Client: Which surface does this nanobody cover on its target, a DUF1871 family protein from Streptomyces?

The target sequence: MTATDTHDALRRLLNEWDPLGVADDVQDEYDCLIVPILTLLRSGADRTKLHDFLDTELTEHFGLGSPYHVPGMADRLTTWWTSTDAQEV

The starting nanobody, numbered sequentially along the chain: QVQLVETGGGLVQAGGSLRLSCAASGNISNILVMGWFRQAPGKQRELVAAINRKGRANYADSVKGRFTISRDNTKGSVYLQMNSLKPEDTAVYYCAARPSRYGHRGPGYWGRGTQVTVSS

Computed backbone of the complex, before any changes:
């Protein structure tokens, strides 16, 4: 799995989550989250750190978001990362 | 560039209603989400309501059931109907808009604000 394939997979997960409700209009609104999320995951961040990061980004970065399904998304990211971990070895 | 201009603010008695309007002008084709923030004296600015192009809205808990956001994509306008107003709703209300691929923190574009004062 290349870095590009990992990037594209995370983009799809973020667009499925779509906390602003804009994924039907644009496909790259959440691209600014990709590198920070991968950095957190590669450093071993747990669900709580992911949850807090996502909550902060919705309220401070995007500014017009609410805490839309943040616990569920944190779980999804953790599960996704675990399933890809053996392939990056 | 996008300019946002709010109208409709004013003084109203508790229990009354006001309707705020925000007109967007300029290169508005890429605006994805519009909304309203408010800032009371000595408090941080807070999100009141937001709405996307398809009409999906979200609200602060403190205004649910009393405020309604709506959007006219043809005019590039967003509206806030404020009913059952309380003195706690007194604030400067700001229109905000987030364009596609903004890349920075916050909504992106802001209006200059309009004062809403609710007397008891």
């Amino acid at each position: 799995m290349t870095a590009t394939d990992t990037h594209d997979a995370l983009r799809r997960l973020l667009n499925e989550w779509d906390p602003l409700g804009v994924a039907d209009d644009v496909q790259d609104e959440y691209d600014c989250l990709i590198v920070p999320i991968l950095t957190l995951l590669r450093s071993g961040a747990d669900r709580t750190k992911l949850h807090d990061f996502l909550d902060t980004e919705l309220t401070e970065h995007f500014g017009l978001g609410s805490p839309y399904h943040v616990p569920g998304m944190a779980d999804r990211l953790t599960t996704w990362w675990t399933s890809t971990d053996a392939q990056e070895v | 560039q996008v300019q946002l201009v709010e109208t409709g603010g004013g003084l109203v008695q508790a229990g009354g209603s006001l309707r705020l309007s925000c007109a967007a002008s300029g290169n508005i084709s890429n605006i994805l989400v519009m909304g309203w923030f408010r800032q009371a004296p000595g408090k941080q600015r807070e999100l009141v309501a937001a709405i996307n192009r398809k009409g999906r809205a979200n609200y602060a808990d403190s205004v649910k059931g009393r405020f309604t956001i709506s959007r006219d994509n043809t005019k590039g306008s967003v509206y806030l109907q404020m009913n059952s107003l309380k003195p706690e709703d007194t604030a400067v209300y700001y229109c905000a808009a987030r364009p596609s691929r903004y890349g920075h923190r916050g909504p992106g574009y802001w209006g200059r604000g309009t004062q809403v004062t609710v007397s008891s």

Consultant: It covers loops and neighboring helices where acidic and hydrophobic side chains mingle. All structures and binding changes here are computed, not measured.

Client: In the first round, does R101->S with G106->N bind more tightly or more loosely than the start?

Consultant: Neither; predicted binding is about the same, so the start remains the current lead. In CDR3, S101 trades a salt bridge with target D28 for hydrogen bonding to E29, while N106 loses glycine's backbone hydrogen bond to target H61. The pose shifts and binder G103 bonds to the target backbone, so gains may offset losses.

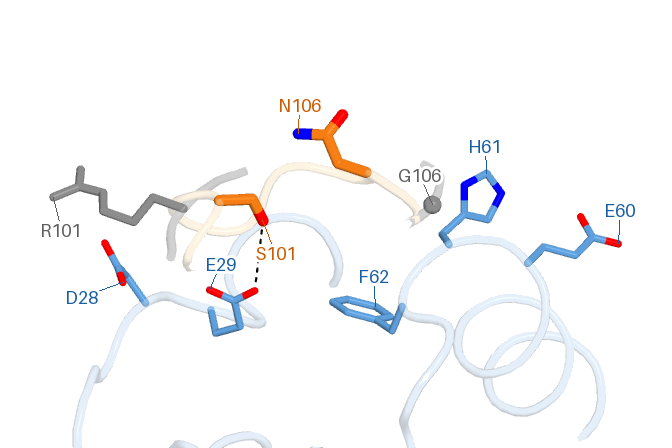
R101->S and G106->N near target D28, E29 and H61, with old side chains gray, new ones orange and target residues blue. Here and below, any dashes link polar atoms that lie close in one sampled model; the text goes by what most predictions agree on, which may be fewer bonds.

Client: Is R98->Y with R105->L an improvement?

Consultant: No, it's a predicted step backward. These CDR3 arginines form salt bridges, R98 with target E29 and R105 with target E57 and E60. The variant has no reliable pose, plausibly because neutral replacements cannot pair with those acids.

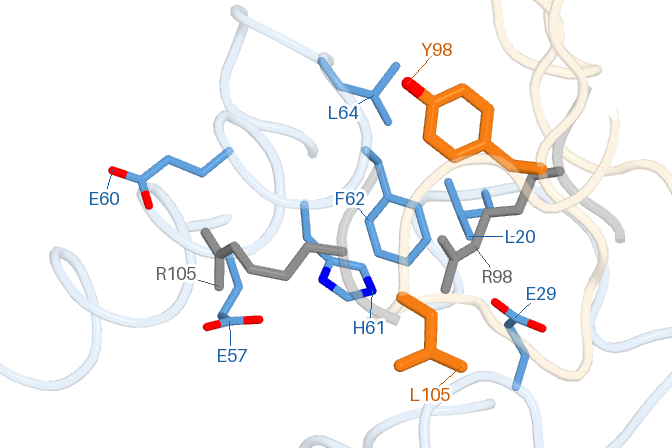
R98->Y and R105->L near target E29, E57 and E60.

Client: Evaluate G35->R with R101->L: better, worse or equivalent?

Consultant: A worse binder, as modelled. G35 in CDR1 grazes target L64, and binder R101 pairs with target D28. The new contacts are uncertain, but arginine may be too large and polar beside that leucine.

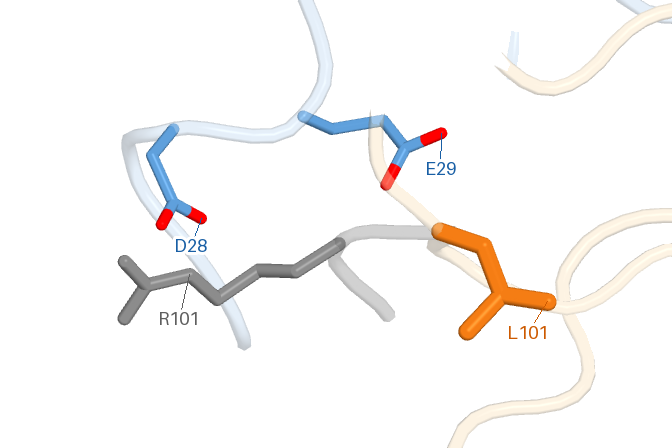
R101->L near target D28 and E29.

Client: Can I order R98->V with S100->D without worrying about losing binding?

Consultant: No, binding is expected to drop. R98 reaches target E29 and F62, while S100, also in CDR3, has no stable partner. No dependable pose emerges; removing a positive charge and adding a negative one probably suits this acidic patch poorly.

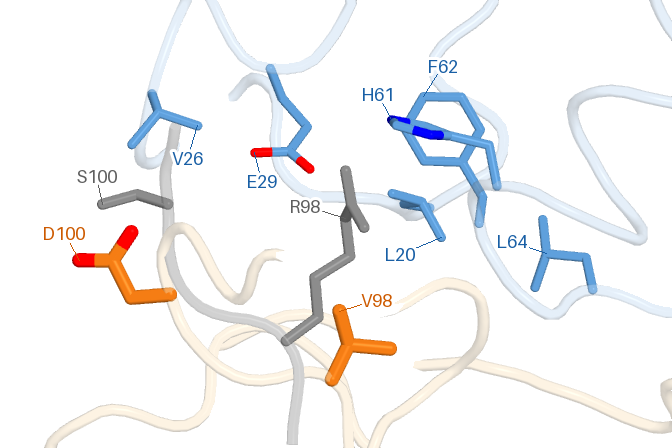
R98->V and S100->D near target V26, E29 and F62.

Client: Suppose V33->W and R105->N are present. Is the binder poorer?

Consultant: Yes, it is predicted to be poorer. V33 in CDR1 rests against target L20 and L64, where tryptophan may not fit, and N105 lacks the charge for arginine's salt bridges. With the variant's placement unresolved, either could be responsible.

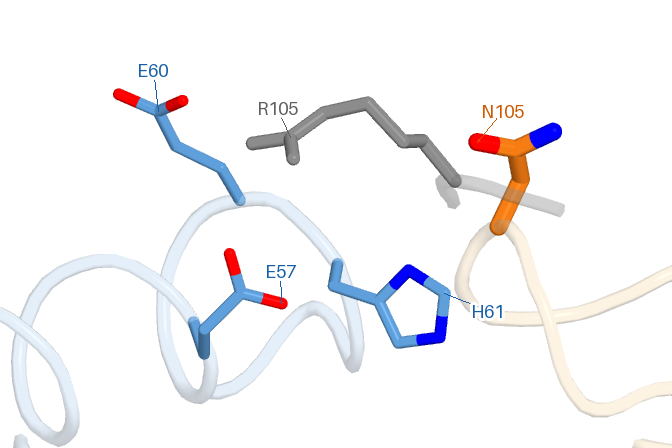
R105->N near target E57, E60 and H61.

Client: Does N52->E with P107->N tighten or loosen binding?

Consultant: It loosens predicted binding. N52 in CDR2 hydrogen-bonds to the backbone of target G21, and P107 in CDR3 lies against target L64. The variant's pose is unclear, but glutamate may repel nearby target D24, and asparagine seems a poor partner for leucine.

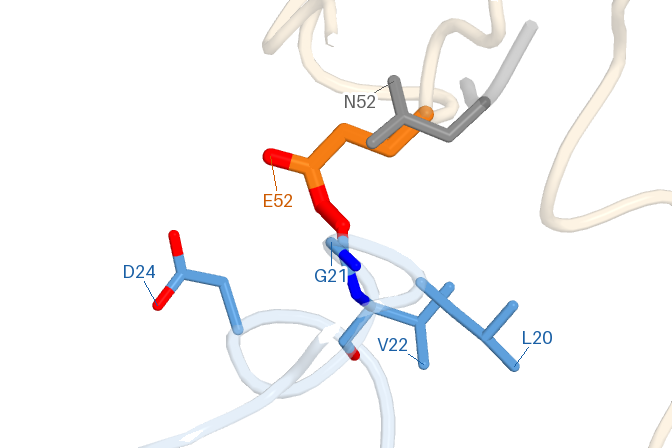
N52->E near target G21, V22 and D24.

Client: Does V33->T with G106->R improve on the current lead?

Consultant: No, the prediction is a step backward. Threonine adds a hydroxyl where valine meets target leucines, and arginine may hinder glycine's close backbone approach to target H61. Both are inferences, since no trustworthy pose results.

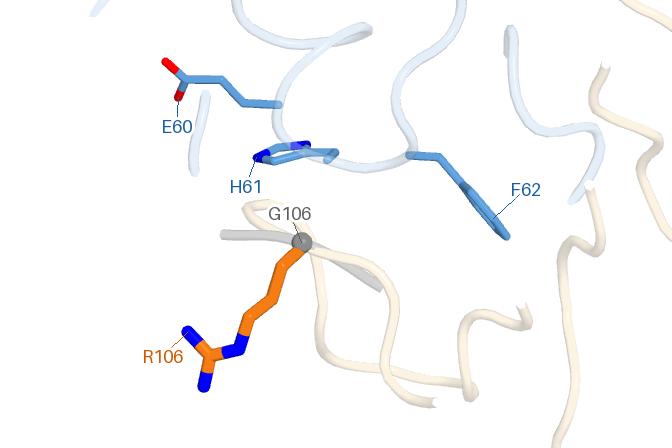
G106->R near target E60, H61 and F62.

Client: How does L32->K with G106->W rate: better, worse or equivalent?

Consultant: Worse, by prediction. L32 in CDR1 makes hydrophobic contact with target V22, which lysine may serve poorly, and tryptophan could crowd the backbone bond to target H61. Where this variant sits is uncertain.

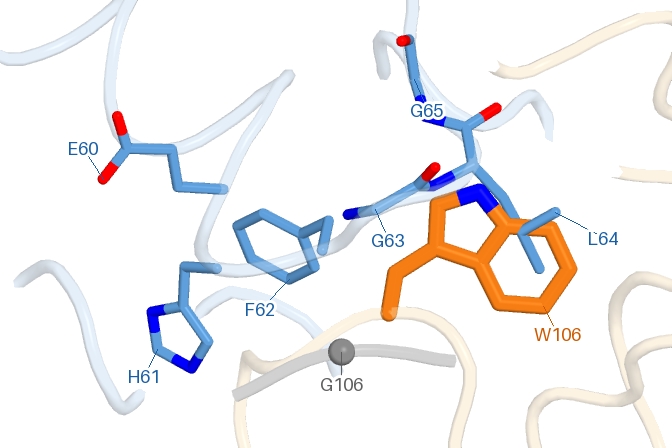
G106->W laid onto the earlier design's pose, near target E60, H61 and F62.

Client: Can I safely order V33->F with R105->N?

Consultant: No, computed binding falls. Again an aromatic ring replaces the compact valine beside target L20 and L64, while the charge facing target E57 and E60 disappears. No convincing pose remains, and the two effects cannot be separated.

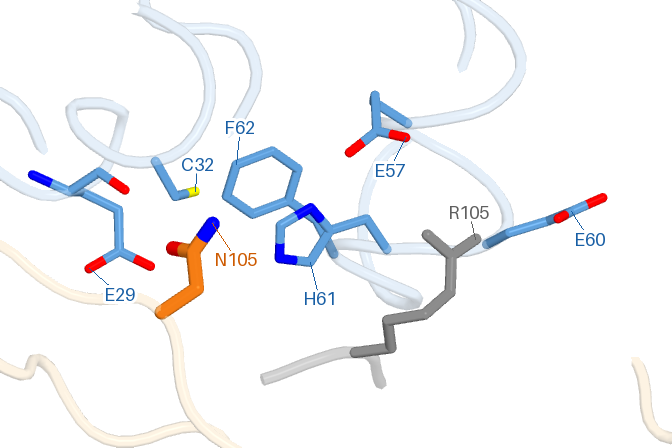
R105->N laid onto the earlier design's pose, near target E57, E60 and H61.

Client: Would R98->I with R101->K make a poorer binder?

Consultant: Yes, a poorer one is predicted. Lysine keeps the charge that pairs with target D28, but isoleucine cannot form a salt bridge with target E29. That casts suspicion on R98->I, though there is no reliable pose to check.

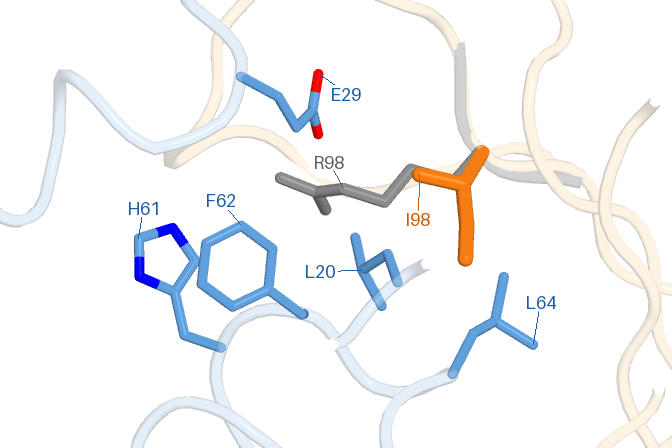
R98->I laid onto the earlier design's pose, near target L20, E29 and F62.

Client: Is binding tighter or looser with G35->K and A50->Y?

Consultant: Looser, according to the prediction. G35 and CDR2's A50 are small residues bordering target L64. The variant finds no settled placement, perhaps because larger side chains fill the space that leucine needs.

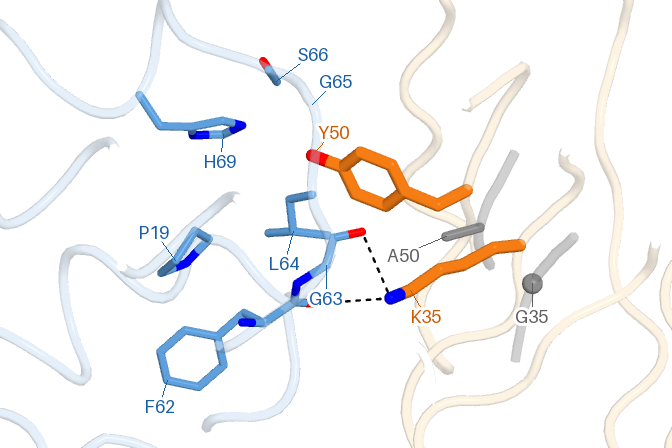
G35->K and A50->Y near target G63, L64 and G65.

Client: Is N58->W with S100->R an improvement?

Consultant: Yes, a predicted improvement, and it becomes the current lead. In CDR2, N58 only brushes target L64 and S66, whereas tryptophan's broad ring covers target L20, L64, G65 and S66 and hydrogen-bonds to the L64 backbone. R100 gains contact with target V26 and a salt bridge to D28. Binder L47 loses touch with target L64, but the added burial, charge pairing or both apparently outweigh that.

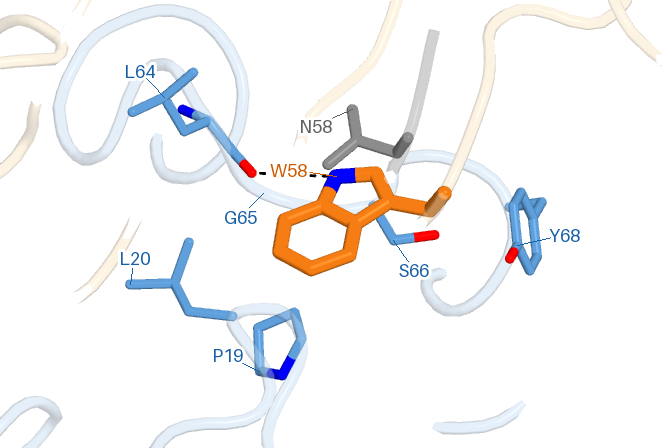
N58->W near target L20, L64, G65 and S66.

Client: Evaluate R105->K with G106->L against the current lead.

Consultant: A worse binder in the prediction. K105 keeps the salt bridge to target E57 but not E60, and L106 loses glycine's backbone bonds to target E60 and H61. The pose shifts, and binder W58 loses its bond to target L64. Arginine's broader charged group or glycine's flexibility may matter here.

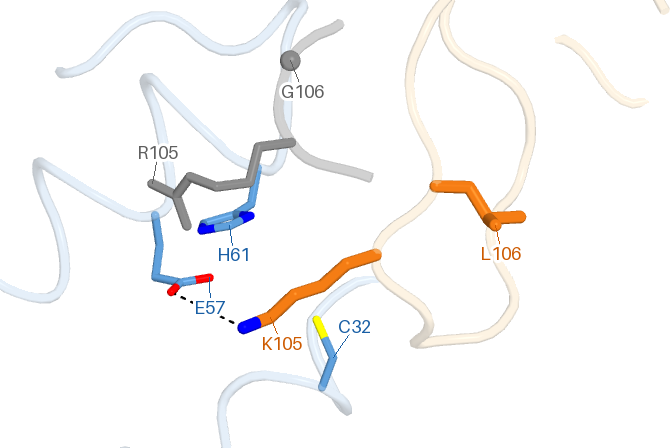
R105->K and G106->L near target C32, E57 and H61, with the old binder laid onto the new pose.

Client: Can I order N52->T with P107->I without losing binding?

Consultant: Yes, binding is expected to improve, and both join the current lead. T52 gives up the hydrogen bond to target G21 but nestles against G21 and V22. I107 touches target G63 and L64 as proline does, and binder L47 regains target L64. A better hydrophobic fit is plausible, though neither mutation is tested alone.

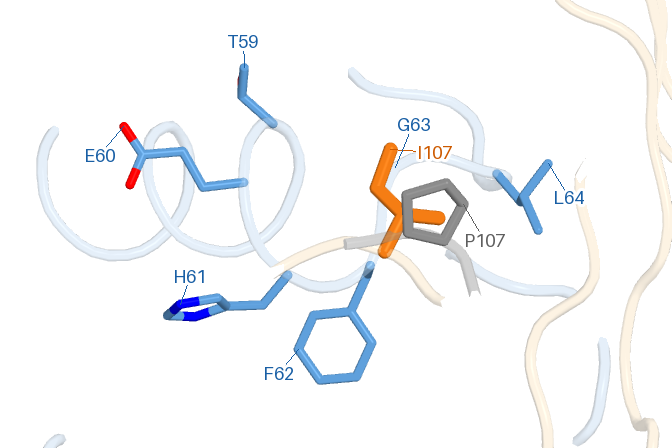
P107->I near target H61, G63 and L64.

Client: Suppose R98->Y and R100->D are present. Does binding suffer?

Consultant: Yes, it is predicted to be far poorer. In the current lead, these arginines pair with target E29 and D28 and lean on target L20, F62 and V26. The variant has no credible pose, probably reflecting lost salt bridges and repulsion of the new aspartate.

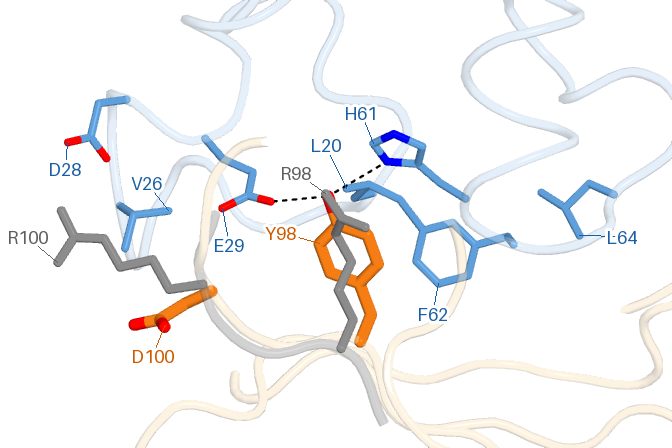
R98->Y and R100->D near target V26, D28, E29 and F62.

Client: Does R56->K with R101->G bind more tightly or more loosely?

Consultant: More tightly, as modelled, so both are kept. K56 in CDR2 loses the salt bridge to target D18 and only skims G21. G101 loses the bridge to target D28 but keeps a backbone bond to E29. Those losses don't explain the gain. However, binder H104 now engages target C32 and E57, and binder W58 regains target S66; perhaps glycine lets CDR3 settle better.

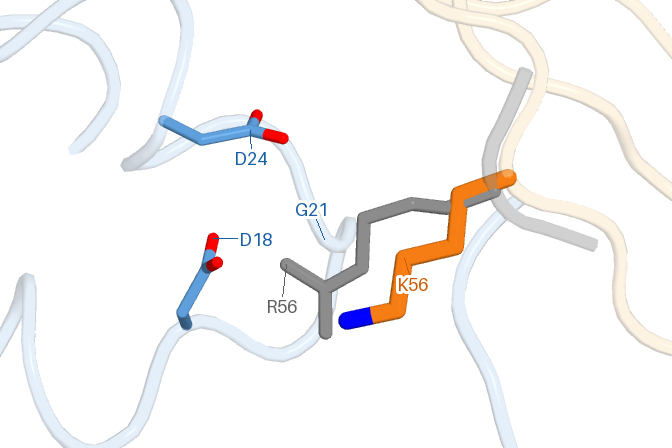
R56->K near target D18, G21 and D24.

Client: Which design is best overall?

Consultant: The one carrying N52->T, R56->K, N58->W, S100->R, R101->G and P107->I. It is predicted to bind far better than the start, with a confidently modelled interface.

Its sequence: QVQLVETGGGLVQAGGSLRLSCAASGNISNILVMGWFRQAPGKQRELVAAITRKGKAWYADSVKGRFTISRDNTKGSVYLQMNSLKPEDTAVYYCAARPRGYGHRGIGYWGRGTQVTVSS

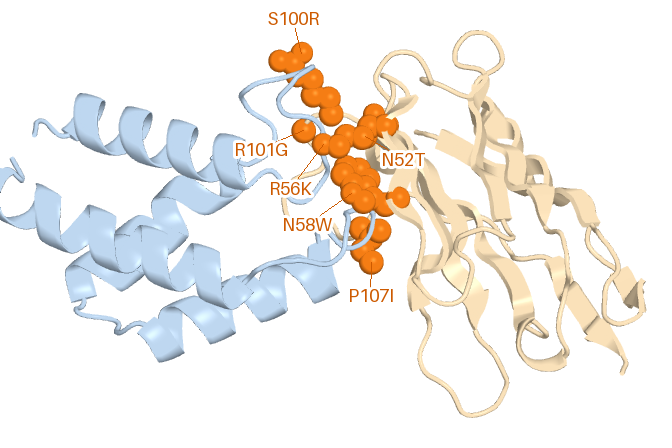
The final complex, with the target pale blue, the binder pale orange and side chains that differ from the start as orange spheres.

Client: What does this target want from a binder?

Consultant: The predictions favor a hydrophobic cradle for target L64, built from binder V33, F37, L47, A50, A96 and I107. Along the target loop from L20 to V26, they favor a broad aromatic at binder position 58, threonine at 52 and leucine at 32. Positive charges meet the acids: binder R98 with target E29, R100 with D28, and R53 with D25. Binder H104 adds hydrogen bonds to target E57 and H61. Not every salt bridge is needed, since the arginines at binder 56 and 101 can go.

They disfavor replacing binder R98, putting acids at 52 or 100, and adding large side chains at 33, 35, 50 or 106. Variants replacing binder R105 also fare worse, although it is not among the final contacts. Because mutations come in pairs, each single-position lesson remains an inference.